The target was a bacterial protein-tyrosine-phosphatase, with the sequence: MKRKLLFVCLGNICRSPMAEFVMKDLAEKAGRAEDFEIESRGTSDWEHGNPIHKGTQGIFKQYEIPYSQSKASLQIRPEDFGYFDEIYALDSSNYQDLQAMSPASESHKIKMLVETGVPDPWYTGDFEETYRLVKSSCQKILDEM

The starting binder was an antibody Fv, with the sequences: VH: QVQLQESGPGLVKPSETLSLTCTVSGFSVTRHEWHWVRQAPGKGLEWLGVIIYNGETAYNTPFTSRLTISVDTSKNQFSLKLSSVTAADTAVYYCARSGRRYFDHWGQGTLVTVSS VL: EIVLTQSPDFQSVTPKEKVTITCRASQSVWDFLHWYQQKPDQSPKLLIKHASTLESGIPSRFSGSGSGTDFTLTINSLEAEDAATYYCQQYIYGRLTFGQGTKLEIK

The two are predicted to dock like this:
């Protein structure tokens, strides 16, 4: 009934929260919010419990994207692989980690969000680039029904 | 539990290449981030560069033309090469680990003297 | 490049005194500012992470505060063993810098 989407990056503070809330906003504006269940996770616990990065929050404010201020970084759990229908890795390193963590029966759910990967703005500082790539890919997901 | 240990020659001649190795025990060098930091006698800490989880490196701007950081996963080690050294490169060299934010483990440091 | 400027460079202190060390960043580092203690001939030791969180095993007389560009390390009742050099450090956008250091000596 609902498509259950999971976005995954390394720390769950920059890229995957951006994908989560950009996708939620696109679905809402298209009148299709009830078609999706959308969350995000990290492959690591490095940022566990930390809020969305200020740079990503800045993007949400600039483009008027609603987001949960209580969203906190959470590492992907074993039960997440069974629960979500589609699991989107933000880069090839995330993809490889997810494949290694996944039960064999669920590994087919893991996909690249962007074919070439989304560069990590923690290192690049370029949150506008992250937004552009994430929005484009999320729009394609929304259009594929 | 996690331990880092620097090794390499303590004396290097001017214009030659300074080469150091950090041996990591209790943790895989293929995870986290691995840094080199140095400290000239009587001076402050100076970050040289890092090799990160995906194998990419970032070097402090003054060192971009002379510095190479690499990893040997089979030995669980990462290494520093600094070419064309001068007396200004005389320092204690530390290897260190970070998750992304701060150094949670440091080596003991090794003094490298550049002298003819 | 994000420059961290510490003040003072050097301070002669008496045991039991309150000591304050500042670190100013050339641009915002949010709360990603960390403090280290280094005693002679030793590796640096993490004291404070994320501006104000005390590392496990560090005495409670140490505290940190600040956000954005202005940060403070405080030693509320100095002990003789606190004679050391103190460094602030930031690491955002894949680039790491240290402050120049603050040396504390016992009078």
């Amino acid at each position: 009934m609902k498509r259950k989407l999971l976005f995954v990056c390394l720390g769950n503070i920059c890229r995957s929260p951006m994908a989560e809330f950009v996708m939620k906003d696109l679905a809402e504006k298209a009148g299709r919010a009830e078609d999706f269940e959308i969350e995000s996770r990290g492959t690591s616990d490095w940022e566990h419990g930390n809020p969305i990065h200020k740079g990503t929050q800045g993007i949400f404010k600039q483009y008027e994207i609603p987001y949960s201020q209580s969203k906190a970084s959470l590492q992907i759990r074993p039960e997440d692989f069974g629960y979500f229908d589609e699991i989107y890795a933000l880069d090839s390193s995330n993809y490889q980690d997810l494949q290694a963590m996944s039960p064999a029966s669920e590994s087919h759910k893991i996909k690249m969000l962007v074919e070439t990967g989304v560069p990590d703005p923690w290192y690049t500082g370029d949150f506008e680039e992250t937004y552009r790539l994430v929005k484009s890919s999320c729009q394609k997901i929304l259009d594929e029904m | 539990q996690v331990q880092l240990q620097e090794s390499g020659p303590g004396l290097v001649k001017p214009s030659e290449t300074l080469s150091l190795t950090c041996t990591v025990s209790g943790f895989s060098v293929t995870r986290h981030e691995w840094h080199w930091v140095r400290q000239a006698p009587g001076k402050g800490l100076e970050w040289l560069g890092v090799i990160i989880y995906n194998g990419e490196t970032a070097y402090n701007t003054p060192f971009t033309s002379r510095l190479t950081i690499s990893v040997d996963t089979s030995k669980n080690q990462f290494s520093l090469k600094l070419s064309s050294v001068t007396a200004a490169d005389t320092a204690v060299y530390y290897c260190a680990r970070s998750g992304r934010r701060y150094f949670d483990h440091w080596g003991q440091g090794t003094l490298v003297t550049v002298s003819s | 490049e994000i420059v961290l400027t510490q003040s003072p460079d050097f301070q002669s202190v008496t045991p039991k005194e309150k000591v304050t060390i500042t670190c100013r960043a050339s641009q915002s580092v949010w709360d990603f500012l960390h403090w280290y203690q280094q005693k002679p001939d030793q590796s640096p030791k993490l004291l404070i992470k994320h501006a104000s969180t005390l590392e496990s095993g560090i005495p409670s007389r140490f505290s940190g505060s600040g956000s954005g560009t202005d940060f403070t390390l405080t030693i509320n009742s100095l002990e003789a063993e606190d004679a050391a050099t103190y460094y602030c450090q930031q690491y955002i956008y894949g680039r790491l810098t240290f402050g120049q250091g603050t040396k504390l000596e016992i009078k």

Numbering ran sequentially along each chain, with no antibody scheme applied. Binder residues are marked VH or VL, and unmarked residues belong to the target. All structures and outcomes were computed predictions, and none was checked by experiment.

The site combined helical residues, including R15, K54, S93, W122 and Y123, with loop residues such as L10, W46, E47, H53, D91, D120 and G125. In the starting complex, VH H32 lay against W46, while VH E33, VH I52 and VH Y53 gathered around Y123. From CDR-H3, VH R100 and VH R101 formed salt bridges with D120 and E47, respectively. VL W30 and VL F32 covered H53, and the backbone of CDR-L3 hydrogen-bonded to that of W122.

Scoring of VH E33Y+R100H placed its predicted binding below that of the starting design, the initial running best. VH E33 had touched and hydrogen-bonded to Y123, and VH R100 had rested against L10, W46 and W122 while pairing with D120, although near the like charge of R15. The mutant could not be positioned reliably. A shorter, mostly neutral histidine would probably forfeit the salt bridge, but the two swaps were not separated.

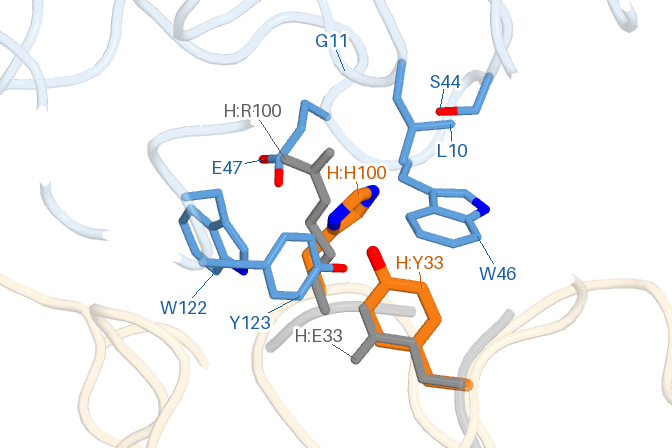
VH E33Y+R100H overlaid on the earlier pose, with old side chains in gray, new ones in orange and target residues, including W46, W122 and Y123, in blue. Only one of the repeated predictions is pictured each time, with dashes for its possible hydrogen bonds; the text goes by what most predictions agree on, which may be fewer bonds.

For VH H32G+A58I, binding was expected to be far stronger than the running best's. Glycine at VH 32 gave up the histidine's hydrogen bond and packing with W46, and isoleucine at VH 58 grazed Y123, where alanine had made no steady contact. Elsewhere, VH E33 came to lie against W46, and VH Y53 gained hydrogen bonds to R15 and D91. The gain may have come from these neighbours settling more favorably, though neither swap could be credited alone. Both were carried forward.

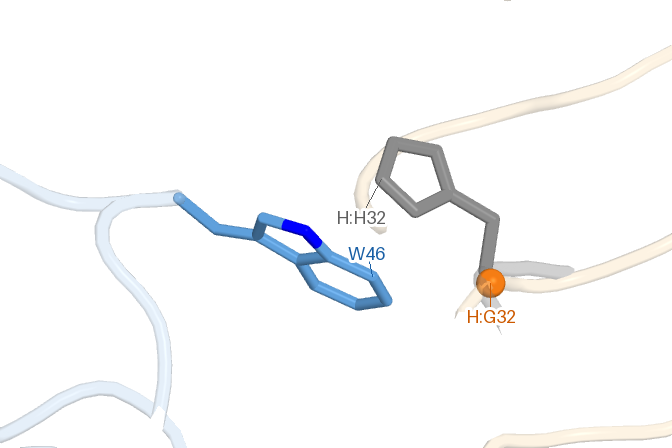
VH H32G beside target W46.

Against the target, the VL Y93P mutant was predicted to perform far worse than the running best. This CDR-L3 tyrosine had contacted G125 and shared a backbone hydrogen bond with W122. Proline lacks an amide hydrogen and restricts the backbone, so it plausibly disturbed that pairing, but no dependable structure was available to show this.

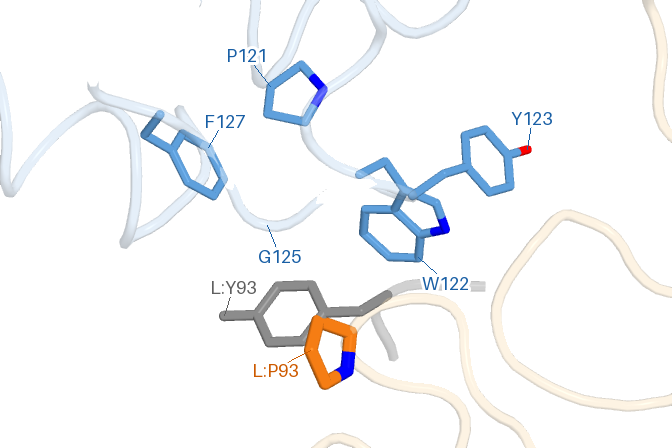
VL Y93P overlaid on the earlier pose, near target W122, G125 and F127.

The paired swap VH R100Q+VL Y93I made the binder's computed binding far worse. The arginine had lain among L10, W46, W122 and Y123, with a salt bridge to D120 and a backbone hydrogen bond to W122, while the tyrosine had met W122 and G125. The new contacts were uncertain. Glutamine could not supply the positive charge, a likely cost, although the branched isoleucine may also have contributed.

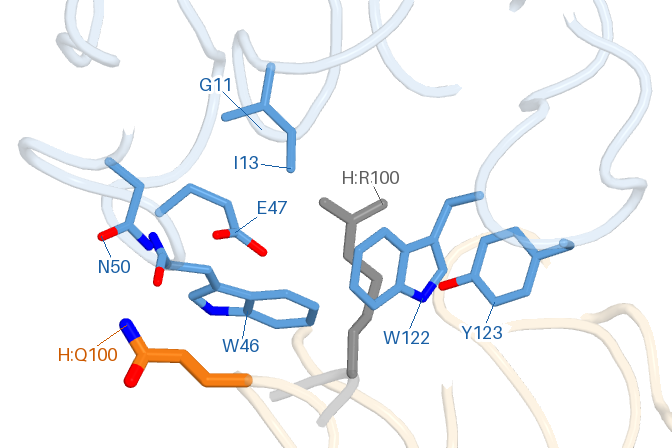
VH R100Q superimposed on the earlier pose, with target W46, E47, W122 and Y123.

After VH I52T+Y53L, the modelled binder held the target far more loosely than the running best did. Both CDR-H2 residues had leaned on Y123, and VH Y53 had also contacted L10 and S93 while hydrogen-bonding to R15, D91 and D120. No trustworthy arrangement emerged for the mutant. Leucine has no hydroxyl for those polar partners and threonine offers less nonpolar surface than isoleucine, so either could have accounted for the loss.

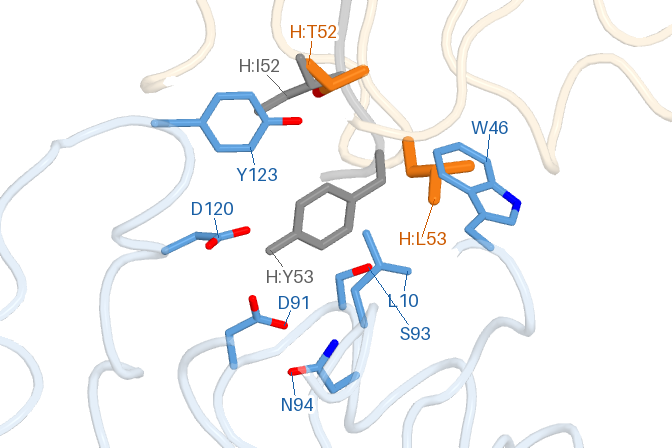
VH I52T+Y53L with target L10, D91, S93, D120 and Y123.

Under VH R31L, the predicted interface became neither stronger nor weaker, and the running best was retained. Arginine and leucine alike only brushed W46 from this CDR-H1 position. Trading a charge for a hydrophobic side chain apparently removed little and added little at the margin of the site.

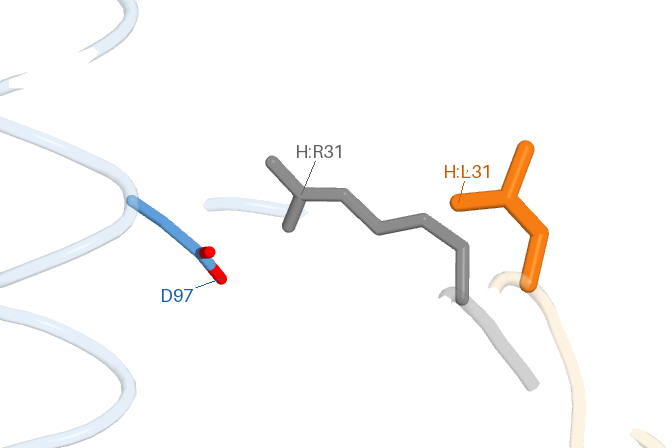
VH R31L with target D97.

VH R31K+R100M ranked far below the running best in predicted binding. Lysine at VH 31 preserved the charge and the glancing contact with W46. Methionine at VH 100 still lay against L10, W46 and W122, but lost the D120 salt bridge, the backbone hydrogen bond to W122 and the contact with Y123. These losses suggested that a long nonpolar chain was not enough there, although the pairing left each swap's share unresolved.

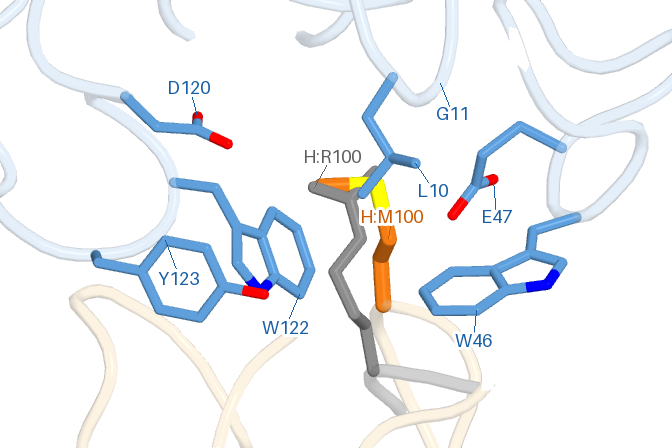
VH R100M among target L10, W46, E47, D120, W122 and Y123.

For the VH R31S mutant, stronger binding was expected than for the running best, and the swap was carried forward. Serine made only the same marginal contact with W46 as arginine had. A small polar residue may have been easier to accommodate, but the contacts did not explain the gain.

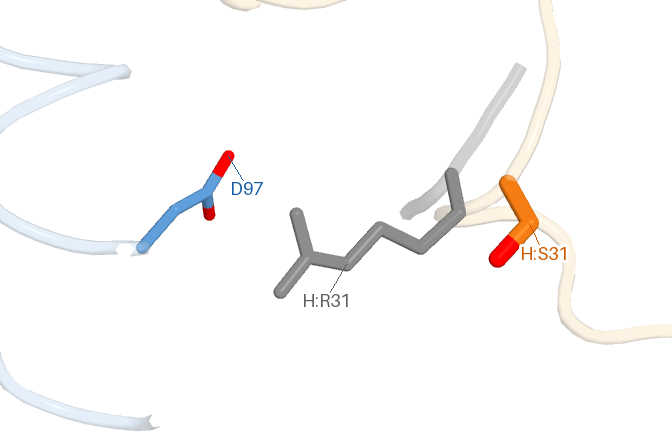
VH R31S with target D97.

The VH Y53A+VL Y93M form performed far worse against the target, in the prediction, than the running best. Alanine removed both the ring that had met L10, S93 and Y123 and the hydroxyl available to R15, D91 and D120. Methionine replaced the tyrosine beside G125, though it could in principle have kept the backbone bond to W122. With the mutant's placement uncertain, the VH truncation was the likelier cause on chemical grounds only.

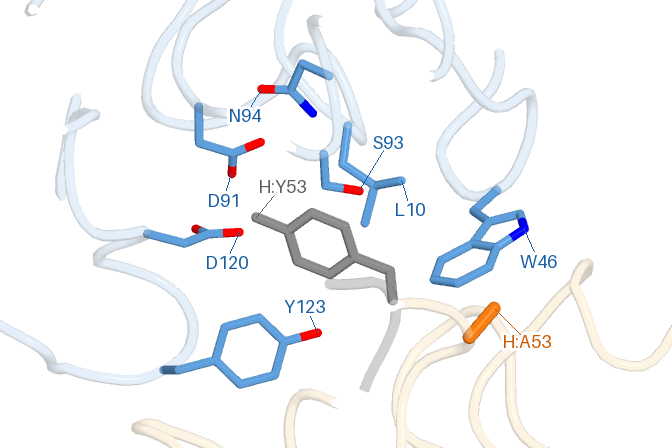
VH Y53A overlaid on the earlier pose, near target L10, D91, S93, D120 and Y123.

Introducing VH G32Y+G99K made the binder bind better in the model, and both swaps entered the running best. Tyrosine at VH 32, despite its size, scarcely reached W46, much like the glycine before it. Lysine at VH 99 turned a faint contact with W46 into packing. Its methylene chain would suit the broad face of an indole ring, which offered a reasonable explanation, but the lysine was never tested alone.

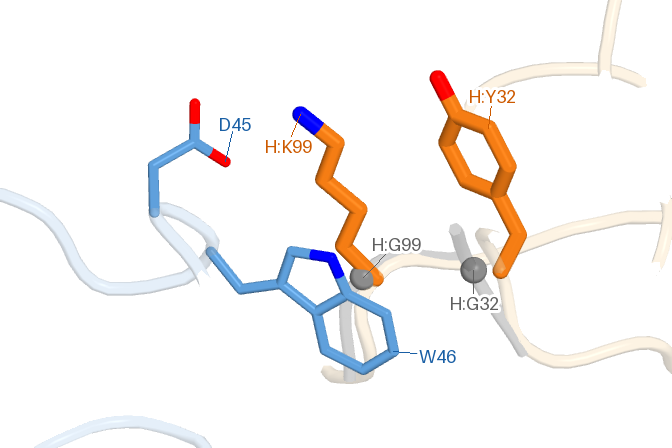
VH G32Y+G99K beside target D45 and W46.

After VL Y93P was made again on this newer background, the binder was predicted to hold on more loosely than the running best. Proline rested against W122 and G125, but the tyrosine's backbone hydrogen bond to W122 was gone. Nonpolar contact apparently did not compensate for the lost main-chain pairing.

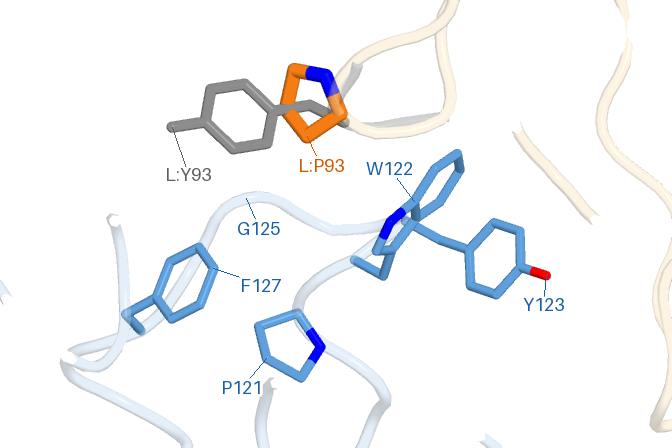
VL Y93P with target P121, W122 and G125.

Under VH K99H+VL F32Y, the computed interface became far weaker. Histidine still lay against W46 as lysine had, and the new CDR-L1 tyrosine kept the phenylalanine's contact with H53. VH Y32 even gained packing with W46. The contacts therefore did not account for the decline, and it could not be assigned to either swap.

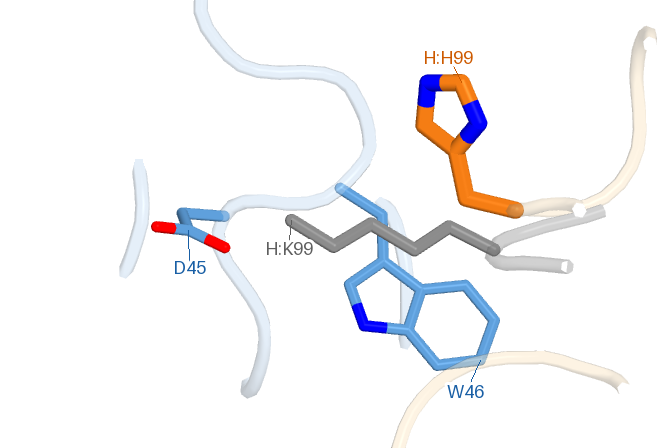
VH K99H beside target D45 and W46.

Scoring of VH Y53N placed its predicted affinity below the running best's. Asparagine kept contact with L10 and reached W46, but lost S93, Y123 and the hydrogen bonds to R15, D91 and D120. As a single swap, it tied the loss to this position. Polarity alone seemed insufficient, probably because the tyrosine ring both supplied packing surface and carried its hydroxyl out to the charged residues.

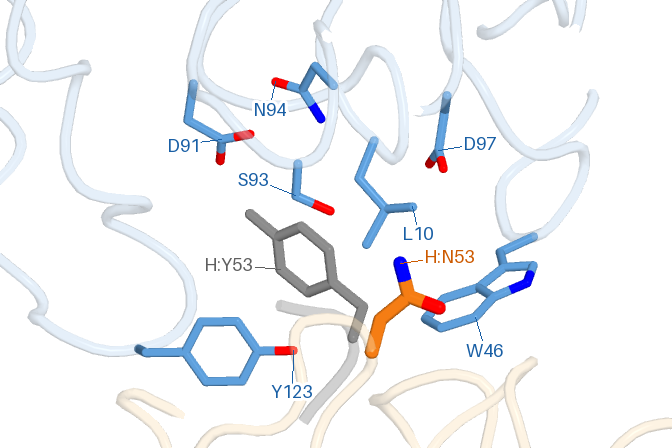
VH Y53N with target L10, W46, D91, S93 and Y123.

For VL Y91F+Y93F, binding was expected to be on par with that of the running best, which stayed in place. The ring at VL 91 shifted from W122 to Y123, while VL F93 kept the W122 backbone bond and G125 contact and added F127. VH R101 and VL F32 gained contact with W122, and the backbone bond of VL G94 moved from W122 to Y123. Removing both hydroxyls thus appeared to redistribute contacts without net benefit.

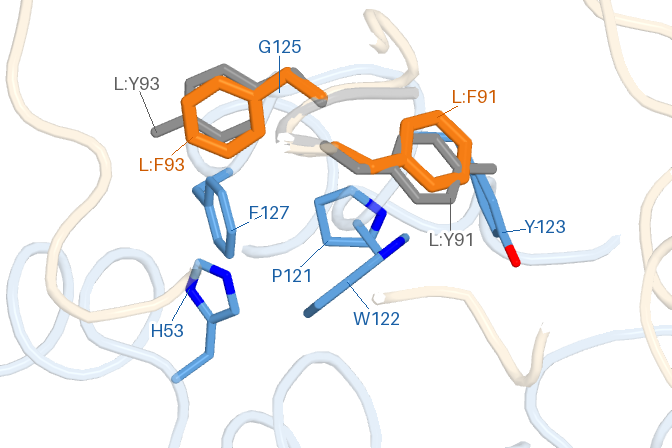
VL Y91F+Y93F near target W122, Y123, G125 and F127.

Against the target, the VL Y93A form was modelled as performing about as well as the running best, and it was not adopted. Alanine lost the contact with G125 but preserved the backbone bond to W122, and VL G94 added one to Y123. Set beside the proline mutants, this implied that VL 93 contributed mainly through its main chain.

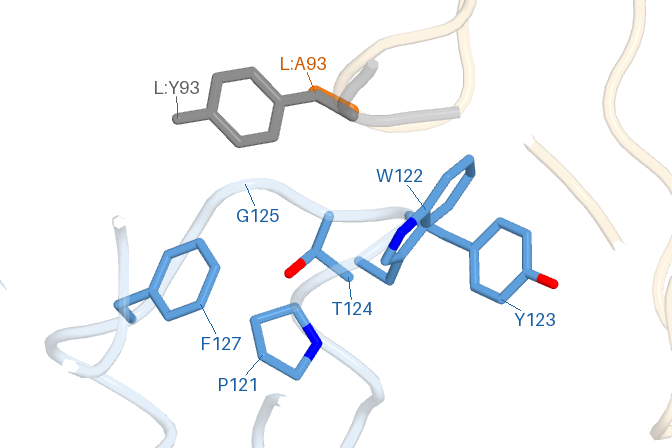
VL Y93A with target W122, Y123 and G125.

The combination VH N54Q+VL Y91F made predicted binding worse. The longer glutamine formed a hydrogen bond to D91, where asparagine had merely skimmed S93. Phenylalanine at VL 91, however, only grazed W122 and Y123, whereas tyrosine had packed against W122, and VL G94 lost its backbone bond to that residue. W122 gained a backbone hydrogen bond with VH R100 and contacts with VH R101 and VL F32. The loosening of CDR-L3 may have outweighed these additions, though neither swap was isolated.

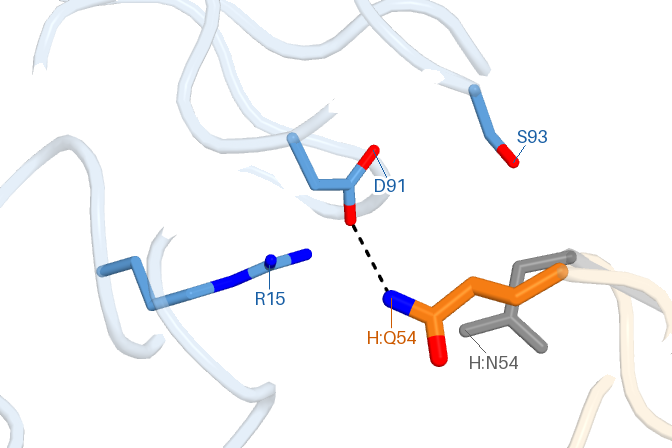
VH N54Q near target R15, D91 and S93.

The best design overall was the mutant produced by VH G32Y+G99K, which differed from the start by VH R31S+H32Y+A58I+G99K. It was predicted to bind far better than the start, with a confidently modelled interface. Its sequences were: VH: QVQLQESGPGLVKPSETLSLTCTVSGFSVTSYEWHWVRQAPGKGLEWLGVIIYNGETIYNTPFTSRLTISVDTSKNQFSLKLSSVTAADTAVYYCARSKRRYFDHWGQGTLVTVSS VL: EIVLTQSPDFQSVTPKEKVTITCRASQSVWDFLHWYQQKPDQSPKLLIKHASTLESGIPSRFSGSGSGTDFTLTINSLEAEDAATYYCQQYIYGRLTFGQGTKLEIK

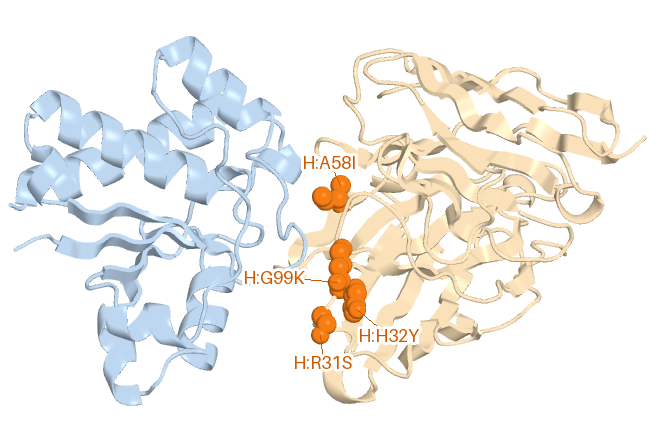
The whole final complex, with the target in pale blue, the binder in pale orange and side chains differing from the start as orange spheres.

Taken together, the predictions favored a binder that enclosed the aromatic W46, W122 and Y123 while satisfying the charges around them. VH 100 was best served by arginine, which in the final design touched all of those rings and paired with E47 and D120, aided by VH R101 at E47. VH 53 called for tyrosine, combining ring packing with hydrogen bonds to R15, D91 and D120. VH E33, VH I52 and VH I58 surrounded Y123, VH K99 lay against W46, and serine was preferred at the peripheral VH 31. Aromatic side chains at VL 30 and VL 32 covered H53, VL Y91 met W122, and VL 93 and VL 94 supplied backbone bonds to W122, with alanine or phenylalanine tolerated at VL 93. The predictions argued against proline at VL 93 and smaller, nonaromatic residues at VH 53. On the evidence of paired swaps only, they also disfavored removing the charge at VH 100, as well as VH K99H+VL F32Y and VH N54Q+VL Y91F.